# Designing a nanobody against a DUF2147 domain-containing protein

A cysteine on one of the target's strands is the landmark of this site, and the nanobody's CDR2 loop gathers around it. The target is a DUF2147 domain-containing protein from Alphaproteobacteria, and the binder is a 112-residue VHH. All structures and binding outcomes here are computed, not measured.

Target sequence: MRHLSFCLAPLMVLNASPAYADSAHVGSEHIKGQWARDDGRSRVEISRCGDDWCAVNLWIKPGTKDEKAGDVLIMTLKPEGDKSLSGSAYDPQRKLTYSIRIKTGAEVMTTEGCFLGLFCRSVQWSRL

Starting nanobody: EVQLVESGGGLVQAGGSLRLSCVASGIDVSKNVMAWYRQPPGNERDWVATIYKDFIAYADSVKGRFTVSRDNAKNTLYLQMNSLEPEDTATYYCWDKFSKIWGQGTLVTVSS

Predicted complex (target, then binder):
């Protein structure tokens, strides 16, 4: 059920070390590119949008409710290790914000979105 | 009140080019998630491109042929369409994802 694909966590407090602004770009560039959801339900493209990251639905499996191609998720992310990012994700279509954690390798990415800090969904992606 | 007005559509031969404009009022195109969609005759609206700040993404069917840009001083979005194909025939709409406002559309007809 895709109706629960978004998690909300608007009260996140950023505890990142005081790094220079440009150092976040180096640690997070691994998420850039095109990704296919491993269950075959969507493809997305991720790239920078200002100081944030944007993910756009390139394609959504027909019959999916409440998502369409062209929808954007705006992610404010900070590095939390070598290939791990965390922060918040804003869905402008639903006007909802949730917490997100991303762990990425060269060919595989795992995203975890959490609603109210209690219900989390993990999704695995393959680089295209 | 938000208003989006598309223009620049018309009849063009396959392989040709057109430039569409979307003039916005009541919103700031530089701060909003803006998109182009198109509706082919008898079909549903299809996504074409999305722009937000320095982020721009395109549907696979137009990538490499279409370019989105904007002029923030004129509060205007552009769609440059090159190497047009008959399958590009549609009414083209500009869209503001935050307010969910559509423009009135501009018709593009590509003849073979």
């Amino acid at each position: 059920m895709r109706h629960l694909s978004f998690c909300l966590a608007p009260l996140m407090v950023l505890n990142a070390s005081p790094a220079y602004a440009d150092s976040a770009h180096v640690g997070s560039e691994h998420i850039k590119g095109q990704w296919a959801r491993d269950d075959g339900r969507s493809r997305v493209e991720i790239s920078r949008c200002g100081d944030d990251w944007c993910a756009v639905n390139l394609w959504i499996k027909p019959g999916t409710k409440d998502e369409k191609a062209g929808d954007v998720l705006i992610m404010t992310l900070k590095p939390e290790g070598d290939k791990s990012l965390s922060g918040s994700a804003y869905d402008p279509q639903r006007k909802l914000t949730y917490s997100i954690r991303i762990k990425t390798g060269a060919e595989v990415m795992t995203t975890e979105g959490c609603f109210l800090g209690l219900f989390c969904r993990s999704v695995q992606w393959s680089r295209l | 009140e938000v208003q989006l007005v598309e223009s620049g559509g018309g009849l063009v031969q396959a392989g040709g080019s057109l430039r569409l404009s979307c003039v916005a009022s009541g919103i700031d195109v530089s701060k909003n998630v803006m998109a182009w969609y198109r509706q082919p005759p008898g079909n549903e609206r299809d996504w074409v491109a999305t722009i937000y700040k320095d982020f721009i993404a395109y549907a696979d069917s137009v990538k490499g042929r279409f370019t989105v840009s904007r002029d923030n001083a004129k509060n205007t979005l552009y769609l440059q369409m090159n190497s047009l194909e008959p399958e590009d025939t549609a009414t083209y709409y500009c869209w503001d994802k935050f307010s969910k406002i559509w423009g009135q559309g501009t018709l593009v007809t590509v003849s073979s």

Numbering is sequential along each chain and follows no antibody scheme. At the start, binder residues Y52, K53, D54 and F55 surround that cysteine, target C49. The binder's framework W47 lies across target V56, L58, A69 and G70, while in CDR3, K97 forms a salt bridge with target D71. Each trial changes the parent sequence, meaning the best design so far, and is compared with it.

## Trial 1: A57→V

Predicted affinity for the A57→V variant goes up. The alanine in CDR2 touches only target V56, whereas valine also reaches target E45. The branched side chain probably fills space over the strands, enough to outweigh the loss of a salt bridge between binder D60 and target R43. This variant becomes the parent sequence.

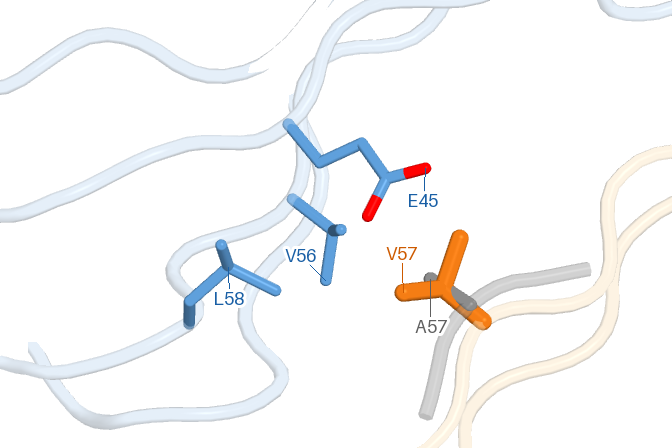
A57→V, with the old side chain in gray, the new one in orange and target E45, V56 and L58 in blue. Throughout, dashed lines are the polar contacts of just the one model drawn; some don't hold up in repeat predictions, and the text doesn't count them.

## Trial 2: V57→R/F98→W

V57→R/F98→W seems to diminish predicted affinity. Arginine keeps the contact with target V56, forms a salt bridge with target E45 and hydrogen-bonds to target S47. In CDR3, tryptophan rests on target K95, as phenylalanine does in the parent sequence, and binder V33 picks up target P92. These favorable-looking contacts do not explain the decline, and neither change is kept.

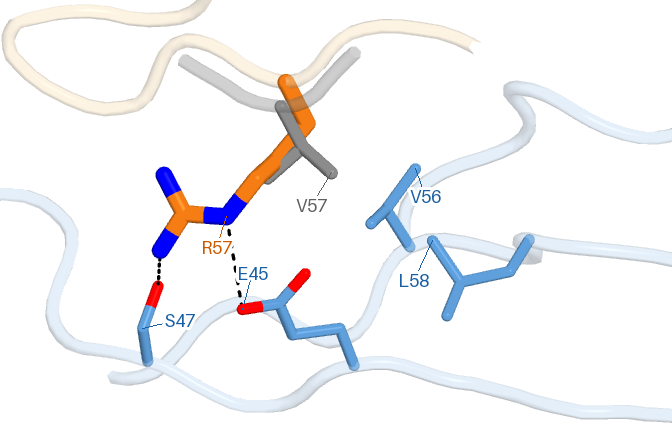
V57→R beside target E45, S47, V56 and L58.

## Trial 3: D54→Q/F98→E

For the D54→Q/F98→E variant, the computed binding affinity declines sharply. In the parent sequence, D54 in CDR2 hydrogen-bonds to the backbone of target G50, and F98 leans on target K95. The variant cannot be placed reliably on the target, so its contacts are unknown. Either the longer, neutral glutamine or the new charge in CDR3 could be responsible. Both are dropped.

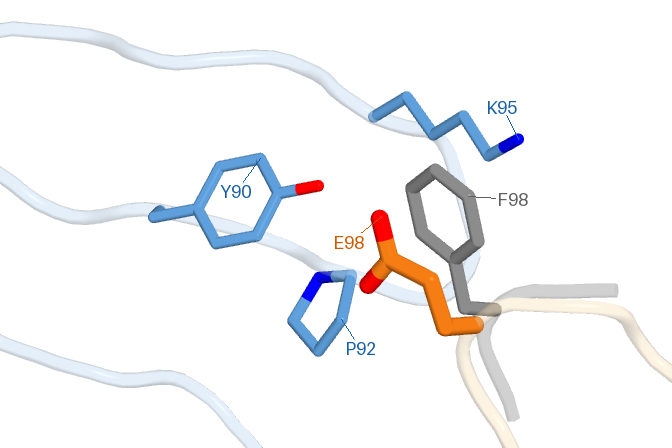
F98→E with target Y90, P92 and K95.

## Trial 4: F98→G/K100→Q

In the F98→G/K100→Q variant, the binder's hold on the target is predicted to be stronger. Glycine gives up the ring's packing against target K95 and only grazes target P92 and K95. Glutamine keeps lysine's hydrogen bond to the backbone of target Q93 but no longer packs against that residue. Less bulk or less positive charge in CDR3 may suit a surface near target K95, though the two changes are not separated. Both enter the parent sequence.

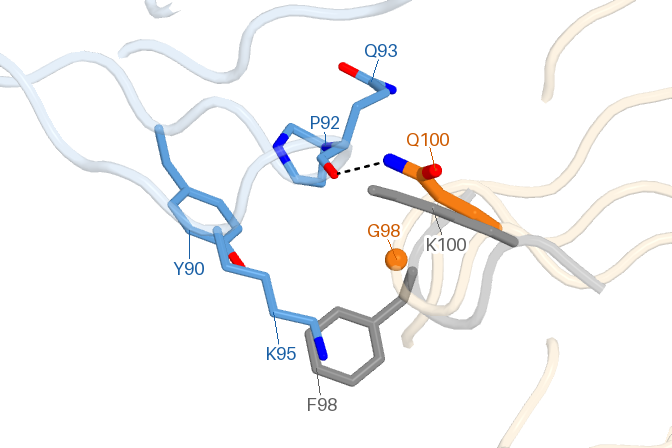
F98→G/K100→Q near target Y90, P92, Q93 and K95.

## Trial 5: Y52→K/V57→M

Predicted affinity for the Y52→K/V57→M variant goes down steeply, and no dependable bound arrangement emerges. Binder Y52 normally covers target C49, C54 and I74, while V57 meets target E45 and V56. A charged lysine is plausibly a poor substitute for a ring on that nonpolar patch, but the longer methionine may contribute too. The parent sequence stays as it is.

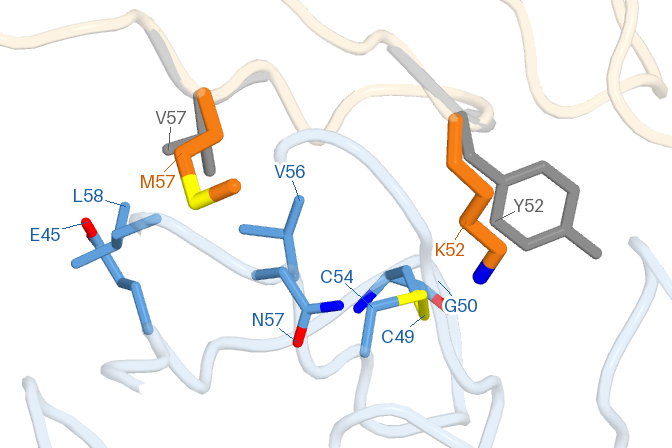
Y52→K/V57→M laid onto the parent sequence's pose, among target residues including E45, C49, C54 and V56.

## Trial 6: V57→A

V57→A seems to diminish modelled affinity. Restoring the original alanine preserves the contact with target V56 but gives up the one with target E45. This mirrors trial 1 with a different CDR3, and it supports the idea that valine's extra methyl groups supply useful packing. Valine stays.

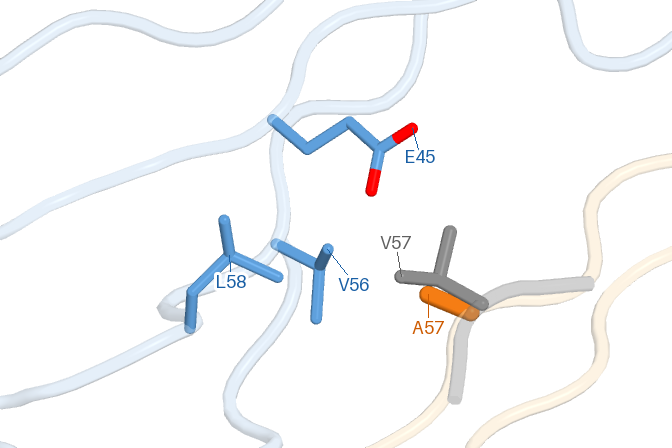
V57→A next to target E45, V56 and L58.

## Trial 7: F55→T

For the F55→T variant, the expected binding affinity declines. The CDR2 phenylalanine spans target S47, C49, C54 and V56. Threonine retains only C49 from that group and adds a hydrogen bond to the backbone of target R48, while neighboring binder D54 stops packing against target C49. The new polar bond apparently cannot replace the ring's broad coverage, so F55 is retained.

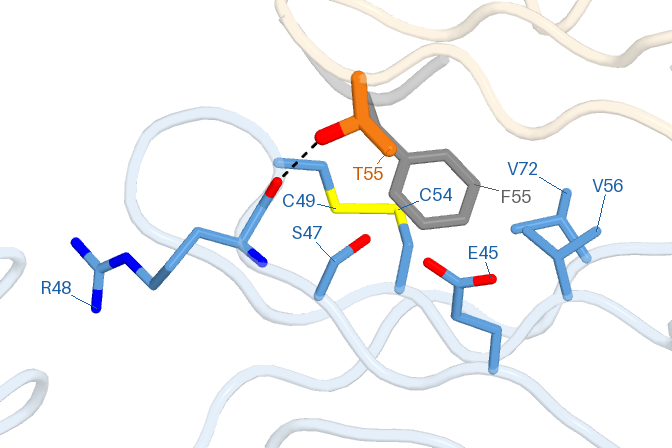
F55→T with nearby target residues, including S47, R48, C49, C54 and V56.

## Trial 8: Y52→G/D54→L

In the Y52→G/D54→L variant, the binder's predicted hold on the target is much weaker, and its position is uncertain. Glycine removes the ring that lies on target C49, C54 and I74. Leucine replaces an aspartate that touches target C49 and hydrogen-bonds to the backbone of target G50. Either change could unsettle CDR2, and neither is carried forward.

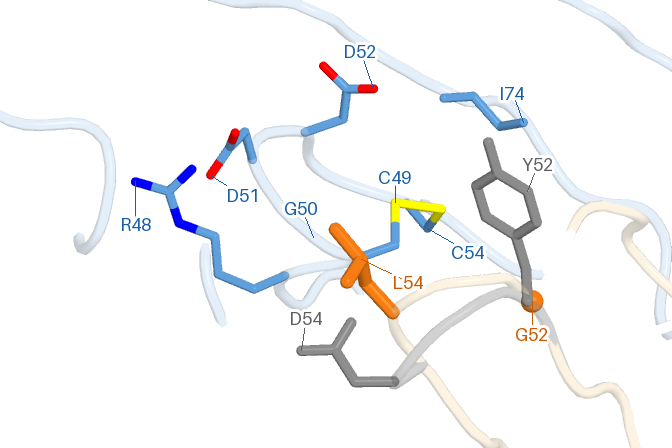
Y52→G/D54→L superimposed on the parent sequence's pose, near target C49, G50, C54 and I74.

## Trial 9: V33→P

Predicted affinity for the V33→P variant goes up. This CDR1 position keeps its contact with target V72, and proline adds target P92. Elsewhere, binder T50 gains packing against target V56, and binder K53 against target C49. Proline restricts the backbone, which may help seat CDR1 and the adjacent CDR2 on these nonpolar residues. The change joins the parent sequence.

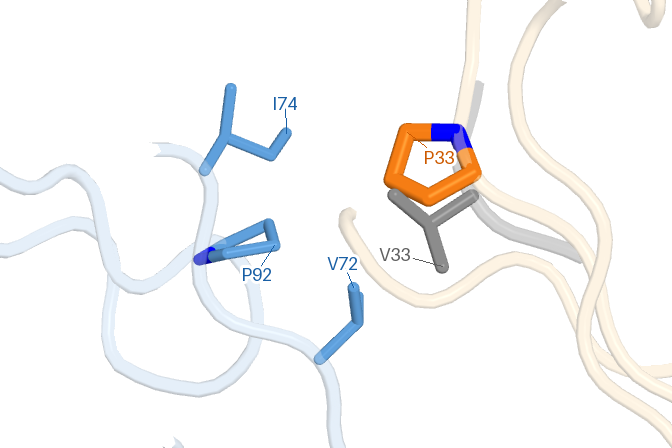
V33→P alongside target V72, I74 and P92.

## Trial 10: T50→I/F55→L

T50→I/F55→L seems to diminish computed affinity greatly, leaving no trustworthy model of the complex. In the parent sequence, T50 in CDR2 touches target V56 and hydrogen-bonds to the backbone of target G70, and F55 covers target S47, C49, C54 and V56. Isoleucine lacks the hydroxyl and leucine the flat ring, which suggests that hydrophobicity alone is insufficient at one or both positions. The pair is discarded.

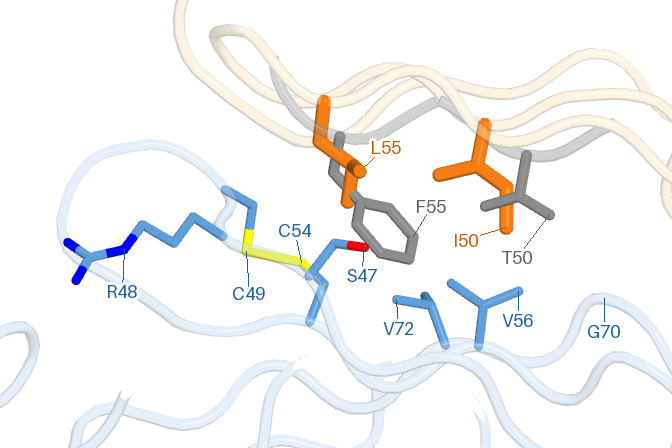
T50→I/F55→L among target residues including S47, C49, C54, V56 and G70.

## Trial 11: T50→H/D54→S

For the T50→H/D54→S variant, the modelled binding affinity declines severely. Both original residues hydrogen-bond to the target's backbone, binder T50 at target G70 and binder D54 at target G50. Histidine may be too bulky for the first spot and serine too short for the second, but the variant's placement is too uncertain to tell. The parent sequence is unchanged.

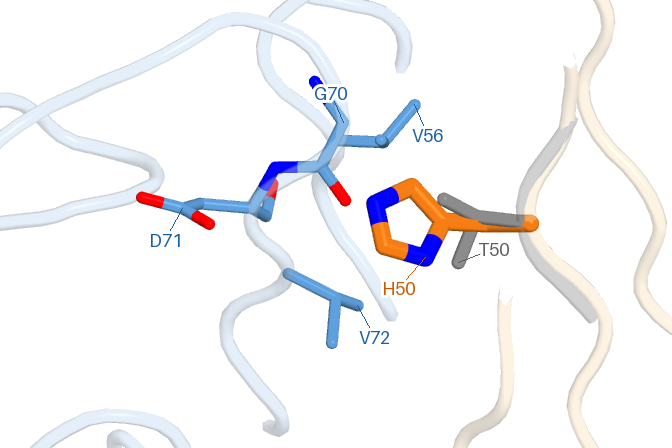
T50→H laid onto the parent sequence's pose, with target V56, G70, D71 and V72.

## Trial 12: K53→L/D54→W

In the K53→L/D54→W variant, the binder's hold on the target is expected to be far weaker. Binder K53 and D54 both rest against target C49, with D54 also bonded to the backbone of target G50. With two hydrophobic replacements, no clear binding mode is found. This CDR2 turn may need polar residues even though it borders a nonpolar patch. Neither change is adopted.

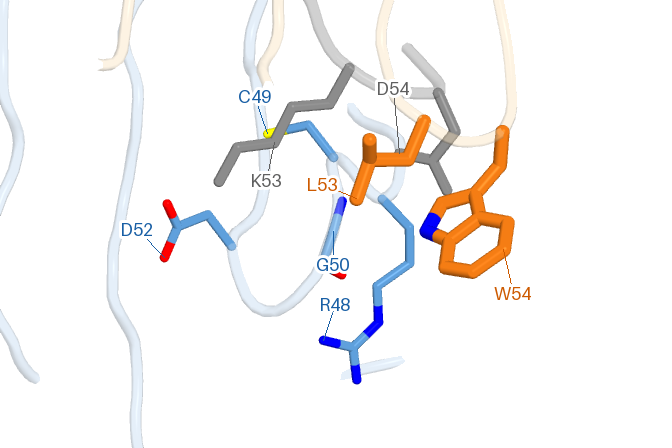
K53→L/D54→W beside target R48, C49, G50 and D52.

## Trial 13: G98→Y

Predicted affinity for the G98→Y variant goes down. Where glycine only brushes target P92 and K95, tyrosine presses against target Y90 and P92. However, binder P33 loses its contact with target V72. A large ring in CDR3 may therefore gain local packing at the expense of CDR1's fit. Glycine remains.

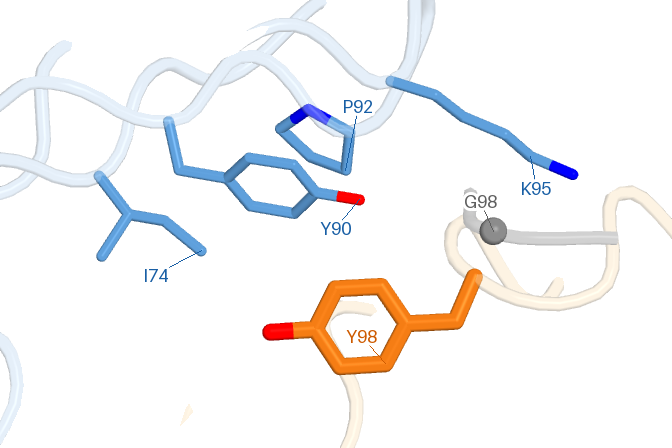
G98→Y with target I74, Y90, P92 and K95.

## Trial 14: G98→S

G98→S seems to leave predicted affinity about intact. Like glycine, serine makes only glancing contact with target P92 and K95. Set beside the tyrosine result, this suggests that small size matters more here than glycine's particular flexibility. With no clear gain, the parent sequence keeps G98.

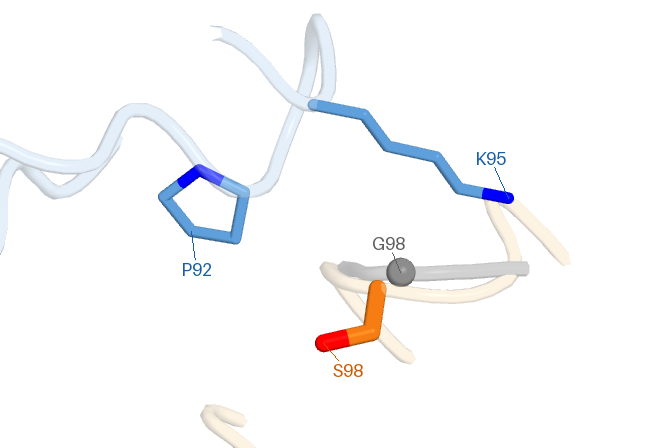
G98→S next to target P92 and K95.

## Trial 15: Y52→D/D54→E

For the Y52→D/D54→E variant, the computed binding affinity declines steeply, and the binder has no well-defined position. Aspartate puts a charge where tyrosine covers target C49, C54 and I74, which is probably costly. Glutamate preserves the charge of binder D54, but its extra length may disturb the hydrogen bond to target G50. Both changes are set aside.

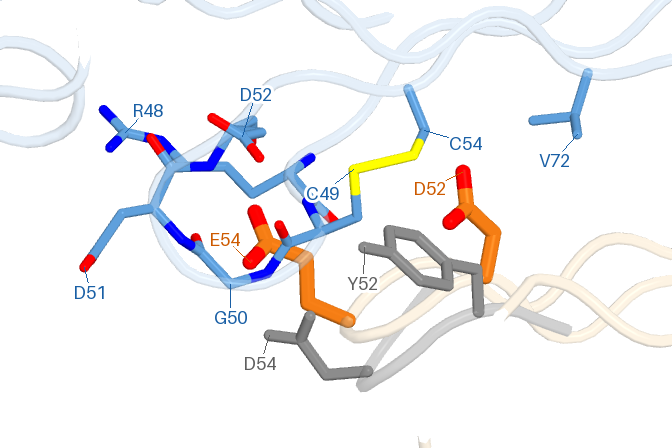
Y52→D/D54→E overlaid on the parent sequence's pose, near target R48, C49, G50 and C54.

## Trial 16: D54→P/G98→W

In the D54→P/G98→W variant, the binder's modelled hold on the target is much weaker, and no reliable contacts can be assigned. Proline could distort the turn where binder D54 meets target C49 and G50. Tryptophan adds bulk where glycine just skims target P92 and K95. Their separate effects are unknown, and the parent sequence stands.

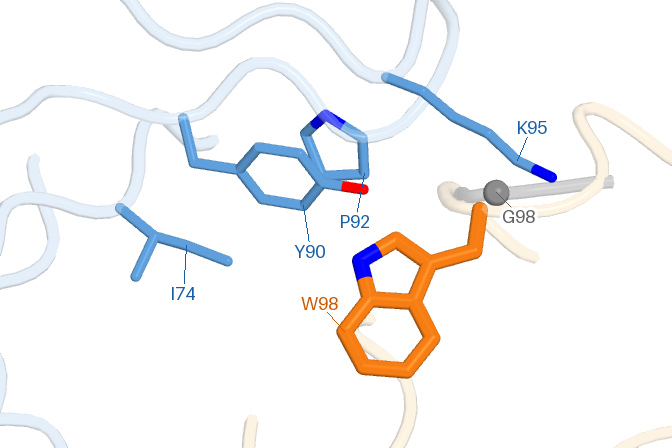
G98→W beside target I74, Y90, P92 and K95.

## The final design

The best design is the variant from trial 9. It carries V33→P/A57→V/F98→G/K100→Q and is predicted to bind far better than the starting nanobody.

Final sequence: EVQLVESGGGLVQAGGSLRLSCVASGIDVSKNPMAWYRQPPGNERDWVATIYKDFIVYADSVKGRFTVSRDNAKNTLYLQMNSLEPEDTATYYCWDKGSQIWGQGTLVTVSS

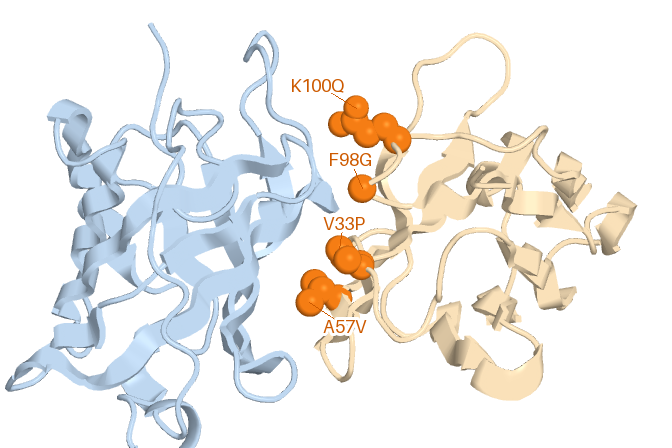
The whole final complex, with the target in pale blue, the binder in pale orange and the side chains that differ from the start as orange spheres.

## What this target wants from a binder

The predictions favor aromatic rings at binder positions 52 and 55, covering target C49 and C54, and a compact valine at 57 against target E45 and V56. They also favor keeping binder T50 and D54, which hydrogen-bond to the target's backbone. Single changes support F55 and V57. The case for T50, Y52 and D54 is less direct: every variant altering them fares far worse, but each carries a second change.

Near target P92, the predictions favor proline at binder position 33 and glycine or serine at 98. Binder Q100 bonds to the backbone of target Q93, although its own benefit is never isolated. Binder Y37, W47, W95 and K97 complete the interface around target K68 to D71, and no trial tests them.

The changes to avoid, by these predictions, are stripping the CDR2 rings, putting charge over the cysteine patch, replacing the backbone-bonding residues of CDR2 and adding bulk at position 98. An extra salt bridge or hydrogen bond does not by itself ensure higher predicted affinity.